The starting design is a nanobody that rests its three CDR loops and part of its framework against a glutaredoxin family protein from a Candidatus Bathyarchaeota archaeon.

Target: METVIVDGTNTKNKVFLYTLSTCGWCKKLRELLSENSVRYEYMELDKATREDQLEAVEELKARKLPVAFPITVINDETVIQGFKKDELVGALGL

Starting binder: QVQLQESGGGLVQAGGSLRLSCAASGSSSDDEQDGWYRQAPGKQREFVAISQGGFVITAGSVKGRFTISRDNAKNTVYLQMNSLEPEDTAVYYCNVLVGGEQYWGQGTQVTVSA

The two are predicted to dock like this:
Amino acid sequence: METVIVDGTNTKNKVFLYTLSTCGWCKKLRELLSENSVRYEYMELDKATREDQLEAVEELKARKLPVAFPITVINDETVIQGFKKDELVGALGL
Amino acid sequence: QVQLQESGGGLVQAGGSLRLSCAASGSSSDDEQDGWYRQAPGKQREFVAISQGGFVITAGSVKGRFTISRDNAKNTVYLQMNSLEPEDTAVYYCNVLVGGEQYWGQGTQVTVSA
Repeated sequence: METVIVDGTNTKNKVFLYTLSTCGWCKKLRELLSENSVRYEYMELDKATREDQLEAVEELKARKLPVAFPITVINDETVIQGFKKDELVGALGL
Repeated sequence: QVQLQESGGGLVQAGGSLRLSCAASGSSSDDEQDGWYRQAPGKQREFVAISQGGFVITAGSVKGRFTISRDNAKNTVYLQMNSLEPEDTAVYYCNVLVGGEQYWGQGTQVTVSA
């Protein structure tokens, strides 16, 4: 699995993102996290292996979510789909 | 605010083809993510295909038979369905994600007879 870790001093939460490299909303999400010094890990699904793409699709299906990005996974349990700034700020305590 | 209207559904024999259209009105974005979903009677809504910026994911059950595309000039998303099977019978819905907002159409019925 190919992912990128973006370091930050705010490690209060484990943050993982499913993204697309061509997605402007995914870029805005990453900017929000970096502006708040949040450490996070992300995958660019359009550059991922077919196995990783299918695994992400199966996770979204299990959660009854549409297949749409970005997806923010917080502490392996909370999932926020799309760039929902107020919800992200609240969930991450920013 | 985006409004979506599906069309192109109908009755078709197995092996046939249909093209579904999803016309979007209101604001549009270069960065929207388009999707098609379907729901058969008594089943949960399931993913069919999505696209964003040339990237496409298609559900395994319809891969090679269904193709999602978009005409930006018409602000319309398409689903080309070839080699239709009775198991493809469902209400088909288009979906668009723009930022944090999800939009759904009302659905169009596709019925595939044996």

All structures and binding effects here are computed, not measured. Numbering is sequential along each chain, not by an antibody scheme.

The binder's CDR1 meets target Trp25 and Phe69, CDR2 covers target Leu20, Thr22 and Asp46, and CDR3 reaches target Ala68, Gln81 and Phe83. Framework residues Tyr37, Phe47 and Trp104 lie against target Pro66 and Val67. Each candidate is built on the baseline, the best design so far, and its substitutions are kept only if predicted binding improves.

We begin with p.Phe55Asp + p.Gly99Ile. Binder Phe55, in CDR2, packs against target Leu20, Asp46 and Gln53, while Gly99, in CDR3, shares a backbone hydrogen bond with target Phe83. I read the prediction as a large loss for binding. No reliable pose emerges, so we can only suspect that a carboxylate near target Asp46 is unwelcome.

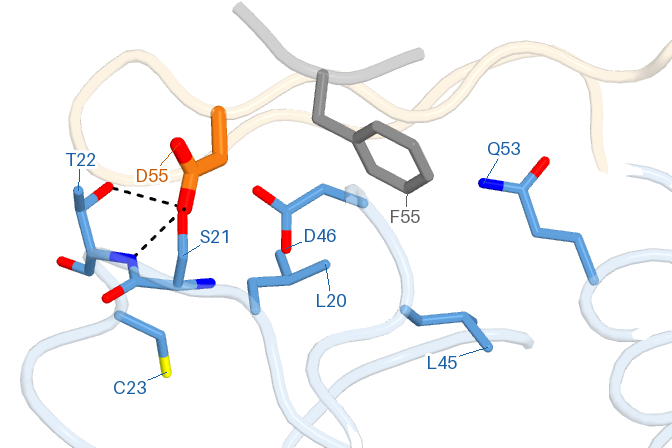
Close-up of p.Phe55Asp by target Leu20, Asp46 and Gln53, with the old side chain gray, the new one orange and the target's residues blue. Each close-up shows one of several predicted models, with close polar atoms joined by dashes; only those that persist from model to model count as bonds in the text.

Next is p.Ile50Leu + p.Phe55Tyr + p.Asn95Val. Binder Ile50 rests on target Val67, Phe55 on its Leu20 patch, and Asn95 grazes target Pro66. Introduced together, these compromise predicted affinity. Tyr55 keeps the packing and hydrogen-bonds to target Gln53, but Leu50 shifts to target Phe69 and Val95 makes no lasting contact. Packing lost elsewhere, on target Trp25, Val57 and Ala68, may outweigh the new bond.

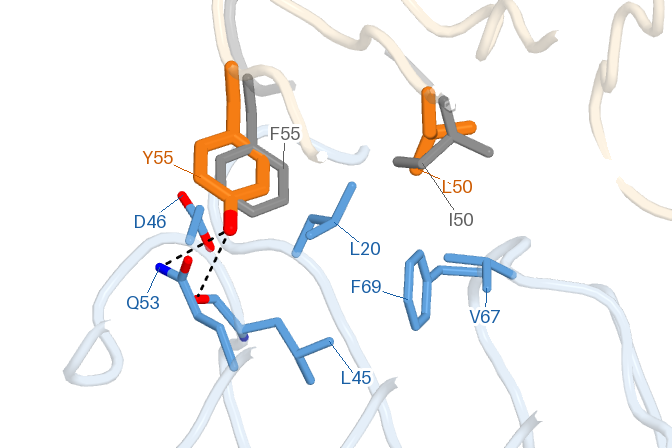
p.Phe55Tyr and p.Ile50Leu with target Leu20, Gln53, Val67 and Phe69.

In p.Asn95Lys + p.Gly99Pro, CDR3 gives up the residues that brush target Pro66 and bond to target Phe83. This candidate falls far short of the baseline in modelled binding. Lys95 only skims the surface, and Pro99 leans on target Trp25. Binder Gln102 and Trp104 lose contacts too, suggesting a displaced loop.

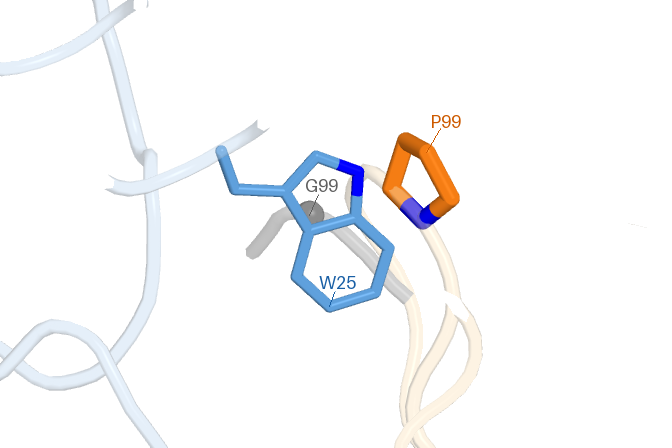
p.Gly99Pro beside target Trp25.

Consider p.Phe55Leu + p.Gly100Arg, which replaces the ring on target Leu20 and a CDR3 glycine lightly touching target Gly82, Phe83 and Lys84. With both present, the binder's hold is expected to loosen greatly. The pose is too uncertain to interpret, though arginine near target Lys84 could be repelled.

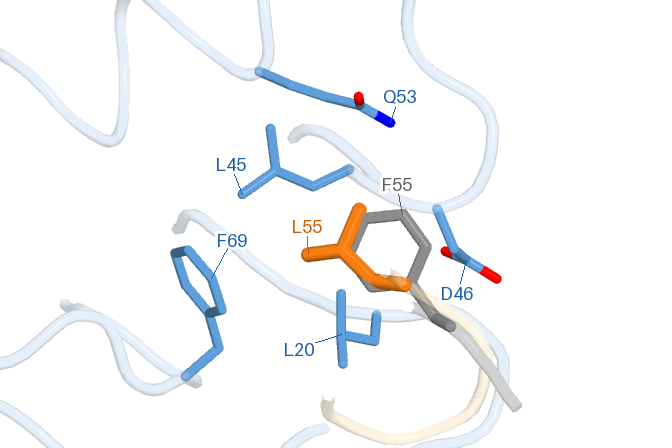
p.Phe55Leu with target Leu20, Leu45, Asp46 and Gln53.

Now p.Phe55Asn + p.Gly99Ser changes the same ring and the glycine bonded to target Phe83. I take the computed result as a loss. Asn55 hydrogen-bonds to target Thr22 and Asp46 but leaves Leu20, and Ser99 has no stable partner. The polar bonds apparently do not repay what is surrendered.

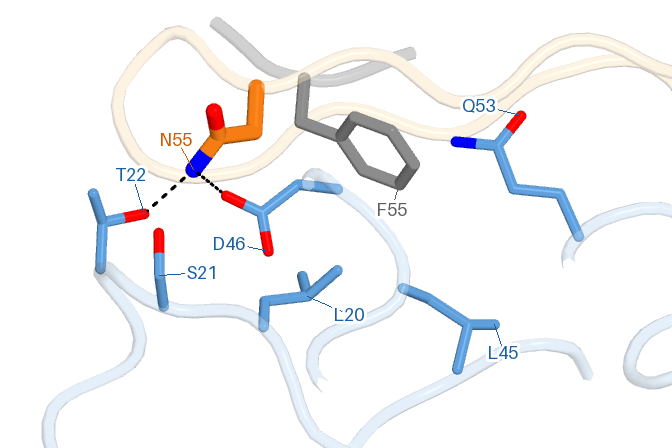
p.Phe55Asn with target Leu20, Thr22 and Asp46.

Take p.Gln52Tyr + p.Leu97Phe + p.Gly100Asn. Binder Gln52 packs on target Leu20 and Cys23 and hydrogen-bonds to Thr22, Leu97 touches target Ala68, and Gly100 hardly engages. The trio improves predicted affinity and becomes the baseline. Tyr52 covers target Leu20, Thr22 and Cys23, keeping a bond to the Thr22 backbone. Phe97 extends to target Gln81 and Gly82. Asn100 touches target Lys84 and bonds to the Phe83 backbone, which binder Gly99 releases. Broader coverage probably helps, though no single substitution can be credited.

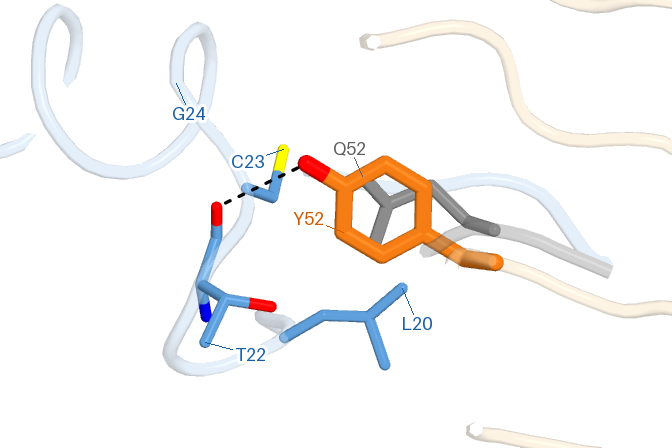
p.Gln52Tyr with target Leu20, Thr22 and Cys23.

With p.Tyr52Phe + p.Gly99Asn, we remove the hydroxyl from the ring bonded to target Thr22 and replace a glycine now only brushing target Trp25, Gly82 and Phe83. This candidate outperforms the baseline in predicted binding and replaces it. Phe52 keeps the packing without the bond. Asn99 scarcely touches the target, but binder Asn100 trades target Lys84 for packing on Trp25, Gly82 and Phe83, so the benefit may be indirect.

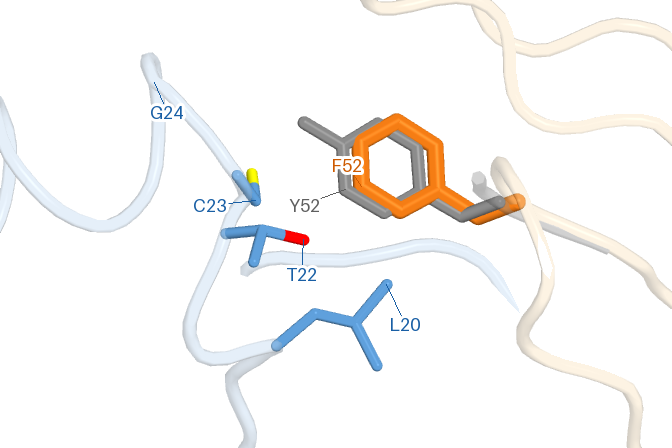
p.Tyr52Phe with target Leu20, Thr22 and Cys23.

Next comes p.Phe55Val + p.Ile57Leu + p.Phe97Gly. Binder Phe55 now also reaches target Leu45, Ile57 lies on the target's helical Gln53 and Val57, and Phe97 spans target Ala68, Gln81 and Gly82. Given these changes, the modelled hold slackens sharply. Val55 retains only target Asp46, Leu57 slides toward target Arg50 and Leu54, and Gly97 loses contact. Removing both rings likely leaves too much surface uncovered.

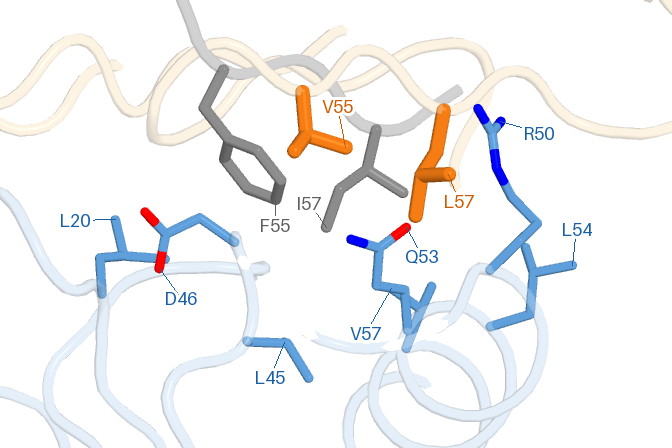
p.Ile57Leu and p.Phe55Val with target Leu20, Asp46, Gln53 and Val57.

In p.Asn95Trp + p.Phe97Ile, we alter the residue grazing target Pro66 and the ring over target Ala68, Gln81 and Gly82. As I see it, the prediction is a heavy loss. Trp95 gains target Val67 and Ala68, but Ile97 reaches only Ala68, and binder Gln102 comes off target Pro66. The bulk may be in the wrong place.

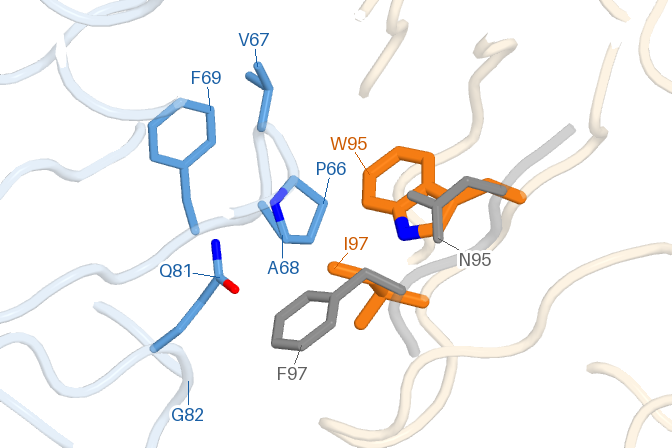
p.Phe97Ile and p.Asn95Trp with target Pro66, Val67, Ala68, Gln81 and Gly82.

Turn to p.Asp31Trp + p.Asn95Met. Binder Asp31, in CDR1, packs on and hydrogen-bonds to target Trp25, while Asn95 sits at the edge of target Pro66. Together they severely compromise computed affinity. Trp31 finds no steady partner and Met95 only brushes target Val67 and Ala68, so the pair seems to sacrifice a polar anchor for little return.

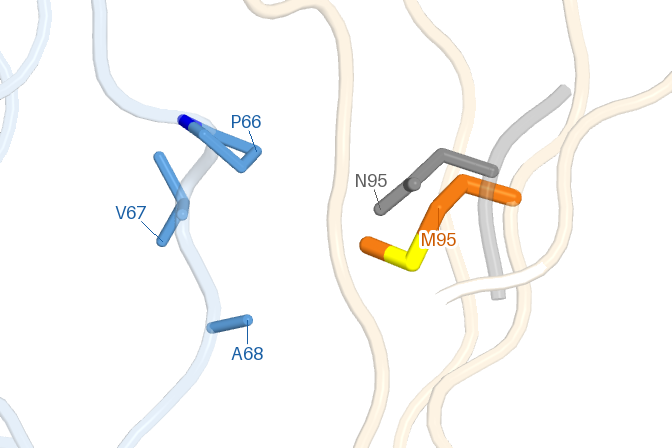
p.Asn95Met with target Pro66, Val67 and Ala68.

Then p.Phe55Arg + p.Asn99Tyr replaces the ring over target Leu20 and Leu45 and the residue skimming target Trp25. This binder trails the baseline badly in predicted binding. Arg55 forms a salt bridge with target Asp46 but abandons both leucines, and Tyr99 adds little. Charge pairing seems a poor exchange for that nonpolar cover.

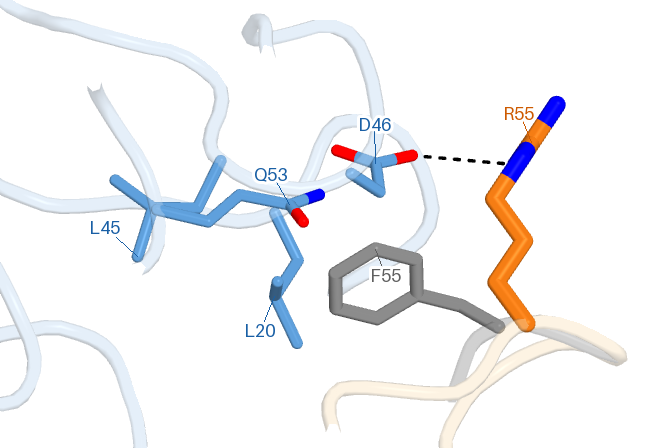
p.Phe55Arg with target Leu20, Leu45 and Asp46.

Consider p.Ile57Gln + p.Asn100Met. Binder Ile57 packs on target Gln53 and Val57, and Asn100 bonds to the target's Phe83 backbone. With this pair, the hold is expected to weaken greatly. Gln57 barely meets the helix. Met100 keeps the packing on target Trp25, Gly82 and Phe83, but its side chain cannot supply the hydrogen bond. Either deficit could be responsible.

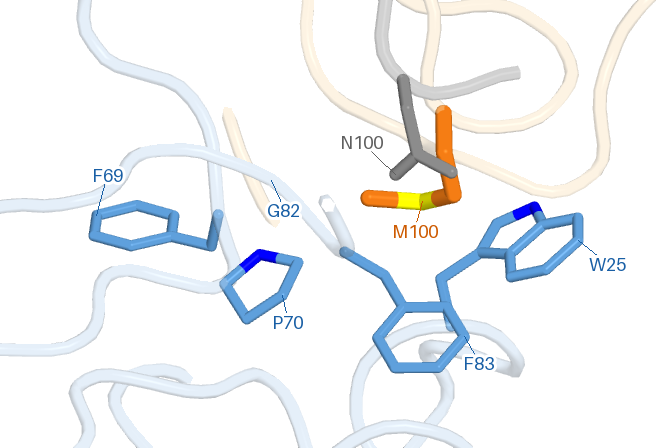
p.Asn100Met with target Trp25, Gly82 and Phe83.

Now p.Ile50Leu + p.Phe55Glu revisits the residues on target Val67 and on the target's leucine pair. I count it a predicted loss. Leu50 adds target Val57, while binder Phe47 loses target Val67. Glu55 bonds to target Gln53 but leaves the leucines and brings negative charge beside Asp46, both plausible costs.

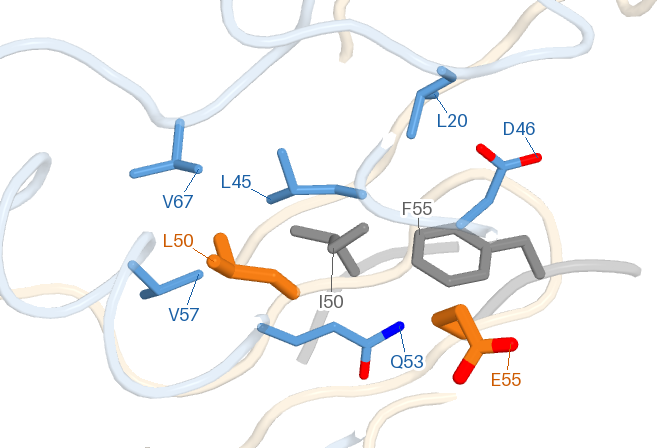
p.Phe55Glu and p.Ile50Leu with target Leu20, Asp46, Gln53, Val57 and Val67.

Take p.Phe52His + p.Phe55Tyr + p.Asn100Ser, changing both CDR2 rings around target Leu20 and the asparagine bonded to target Phe83. Once introduced, they lower modelled affinity. His52 keeps its packing and bonds to the target's Thr22 backbone, but Tyr55 moves off the leucines. Ser100 preserves the Phe83 bond while packing only on target Gly82. Reduced coverage is the likely cost.

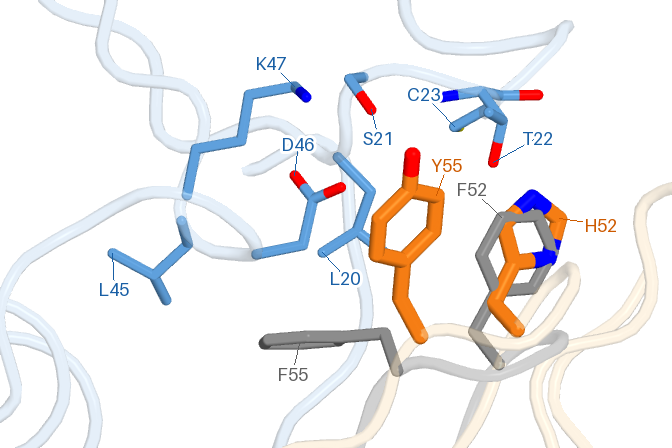
p.Phe55Tyr and p.Phe52His with target Leu20, Thr22, Cys23, Leu45 and Asp46.

In p.Gly53His + p.Ala59Asp, both positions are in CDR2: Gly53 has no steady contact and Ala59 just grazes target Arg50. This candidate beats the baseline in computed binding and takes its place. His53 hydrogen-bonds to target Thr22, and Asp59 forms a salt bridge with target Lys61. The pair probably succeeds by adding polar partners while leaving the aromatic contacts intact.

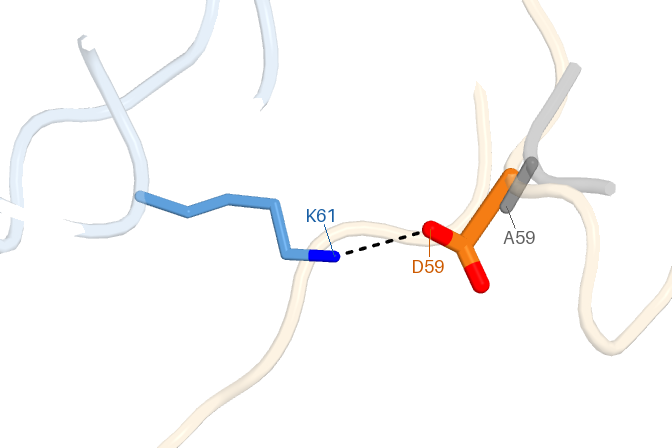
p.Ala59Asp beside target Lys61.

Next, p.Asp31Glu + p.Asn99Asp alters the residue hydrogen-bonded to target Trp25 and another that skims it. With both in place, the predicted hold stays about the same, and the baseline stands. Glu31 bonds to the target's Gly24 backbone instead, and Asp99 remains peripheral. One hydrogen bond seems to stand in for another.

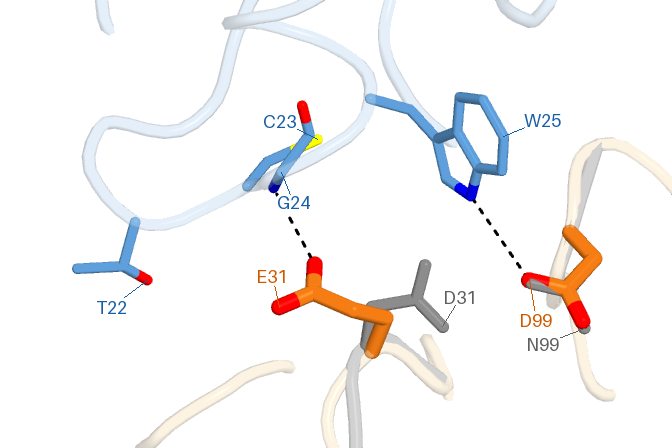
p.Asp31Glu and p.Asn99Asp with target Gly24 and Trp25.

With p.Phe52Leu + p.Phe55Asn + p.Asn99Val, we replace the rings covering target Leu20, Thr22 and Leu45, plus the residue beside target Trp25. To my eye, the prediction is a loss. Val99 packs on that tryptophan and makes a backbone bond to target Phe83. However, Leu52 and His53 lose target Thr22, and Asn55, though bonded to Thr22 and Asp46, leaves the leucines. Thinner CDR2 packing probably dominates.

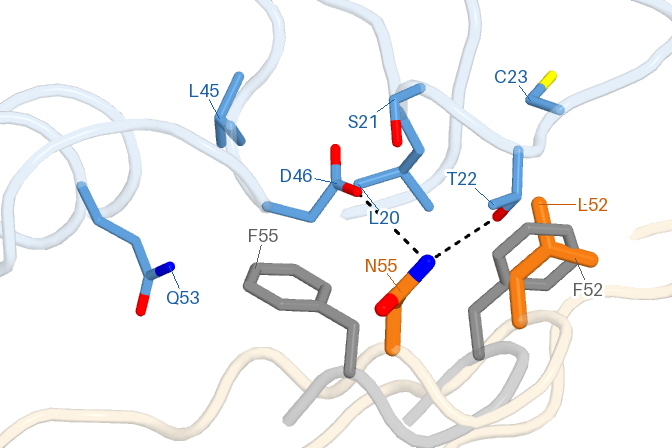
p.Phe55Asn and p.Phe52Leu with target Leu20, Thr22, Cys23 and Asp46.

Consider p.Phe52Tyr + p.Asp59Tyr, at the ring on target Thr22 and the salt bridge to target Lys61. Introduced together, they roughly conserve predicted affinity and are not adopted. Tyr52 bonds to the target's Thr22 backbone as binder His53 loses its bond. Tyr59 packs on target Val57 and Glu58 and hydrogen-bonds to Glu58 and Lys61. The exchanges appear to balance.

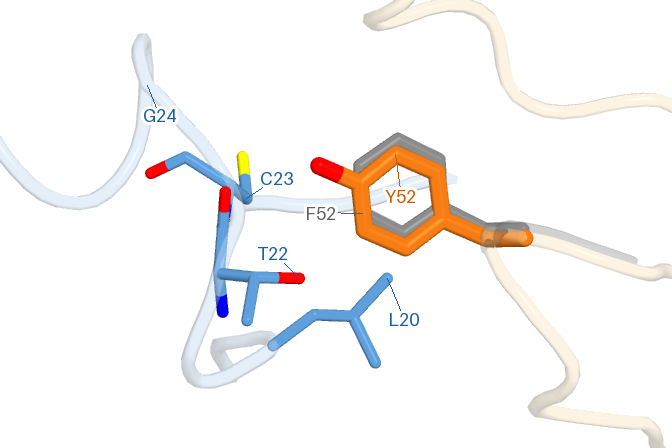
p.Phe52Tyr with target Leu20, Thr22 and Cys23.

Now p.Asp31Trp + p.His53Lys replaces the residues hydrogen-bonded to target Trp25 and Thr22. This candidate falls well below the baseline in modelled binding. Lys53 bonds to the target's Thr22 backbone, while Trp31 again finds no lasting contact. The lost Trp25 bond is a suspect, but the contacts do not explain so large a drop.

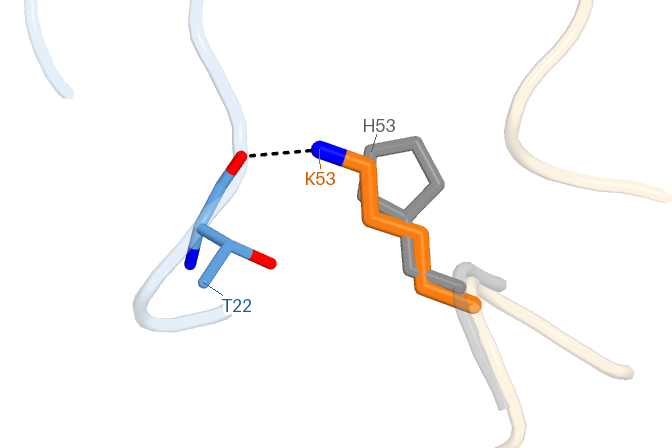
p.His53Lys beside target Thr22.

The best design overall carries p.Gln52Phe + p.Gly53His + p.Ala59Asp + p.Leu97Phe + p.Gly99Asn + p.Gly100Asn. It is predicted to bind far better than the start, with a confidently modelled interface.

Final binder: QVQLQESGGGLVQAGGSLRLSCAASGSSSDDEQDGWYRQAPGKQREFVAISFHGFVITDGSVKGRFTISRDNAKNTVYLQMNSLEPEDTAVYYCNVFVNNEQYWGQGTQVTVSA

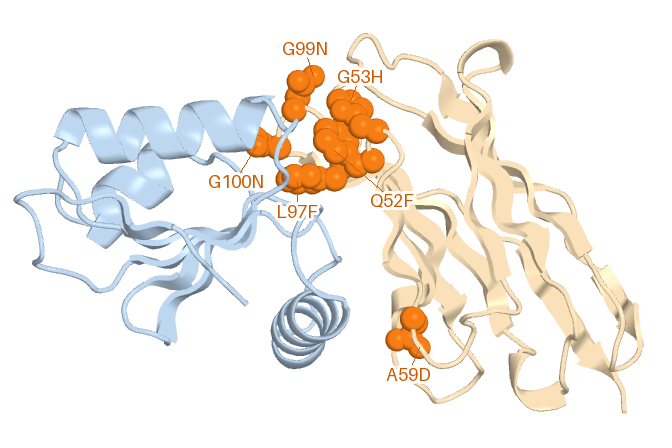
The whole final complex, with the target pale blue, the binder pale orange and side chains that differ from the start as orange spheres.

What does this target want? Because substitutions always came in groups, the lessons are inferences. The predictions favor aromatic cover: Phe or Tyr at binder position 52 over target Leu20, Thr22 and Cys23, Phe55 over target Leu20 and Leu45, and Phe97 over target Ala68 and Gly82. They also favor keeping binder Ile50 and Ile57 on target Val67 and Val57. Binder Tyr37, Phe47 and Trp104 support the interface around target Pro66 and Val67, though they were never varied.

Around that packing, the predictions favor well-placed polar groups on the binder: Asp or Glu at 31 near target Gly24 and Trp25, His53 at target Thr22, Asp or Tyr at 59 facing target Lys61, Asn or Asp at 99, and Asn100 at the target's Phe83 backbone. They argue against any tested replacement of Phe55, even one offering a hydrogen bond or salt bridge, and against shrinking Phe97, placing tryptophan at 31, or putting large or nonpolar side chains at 95.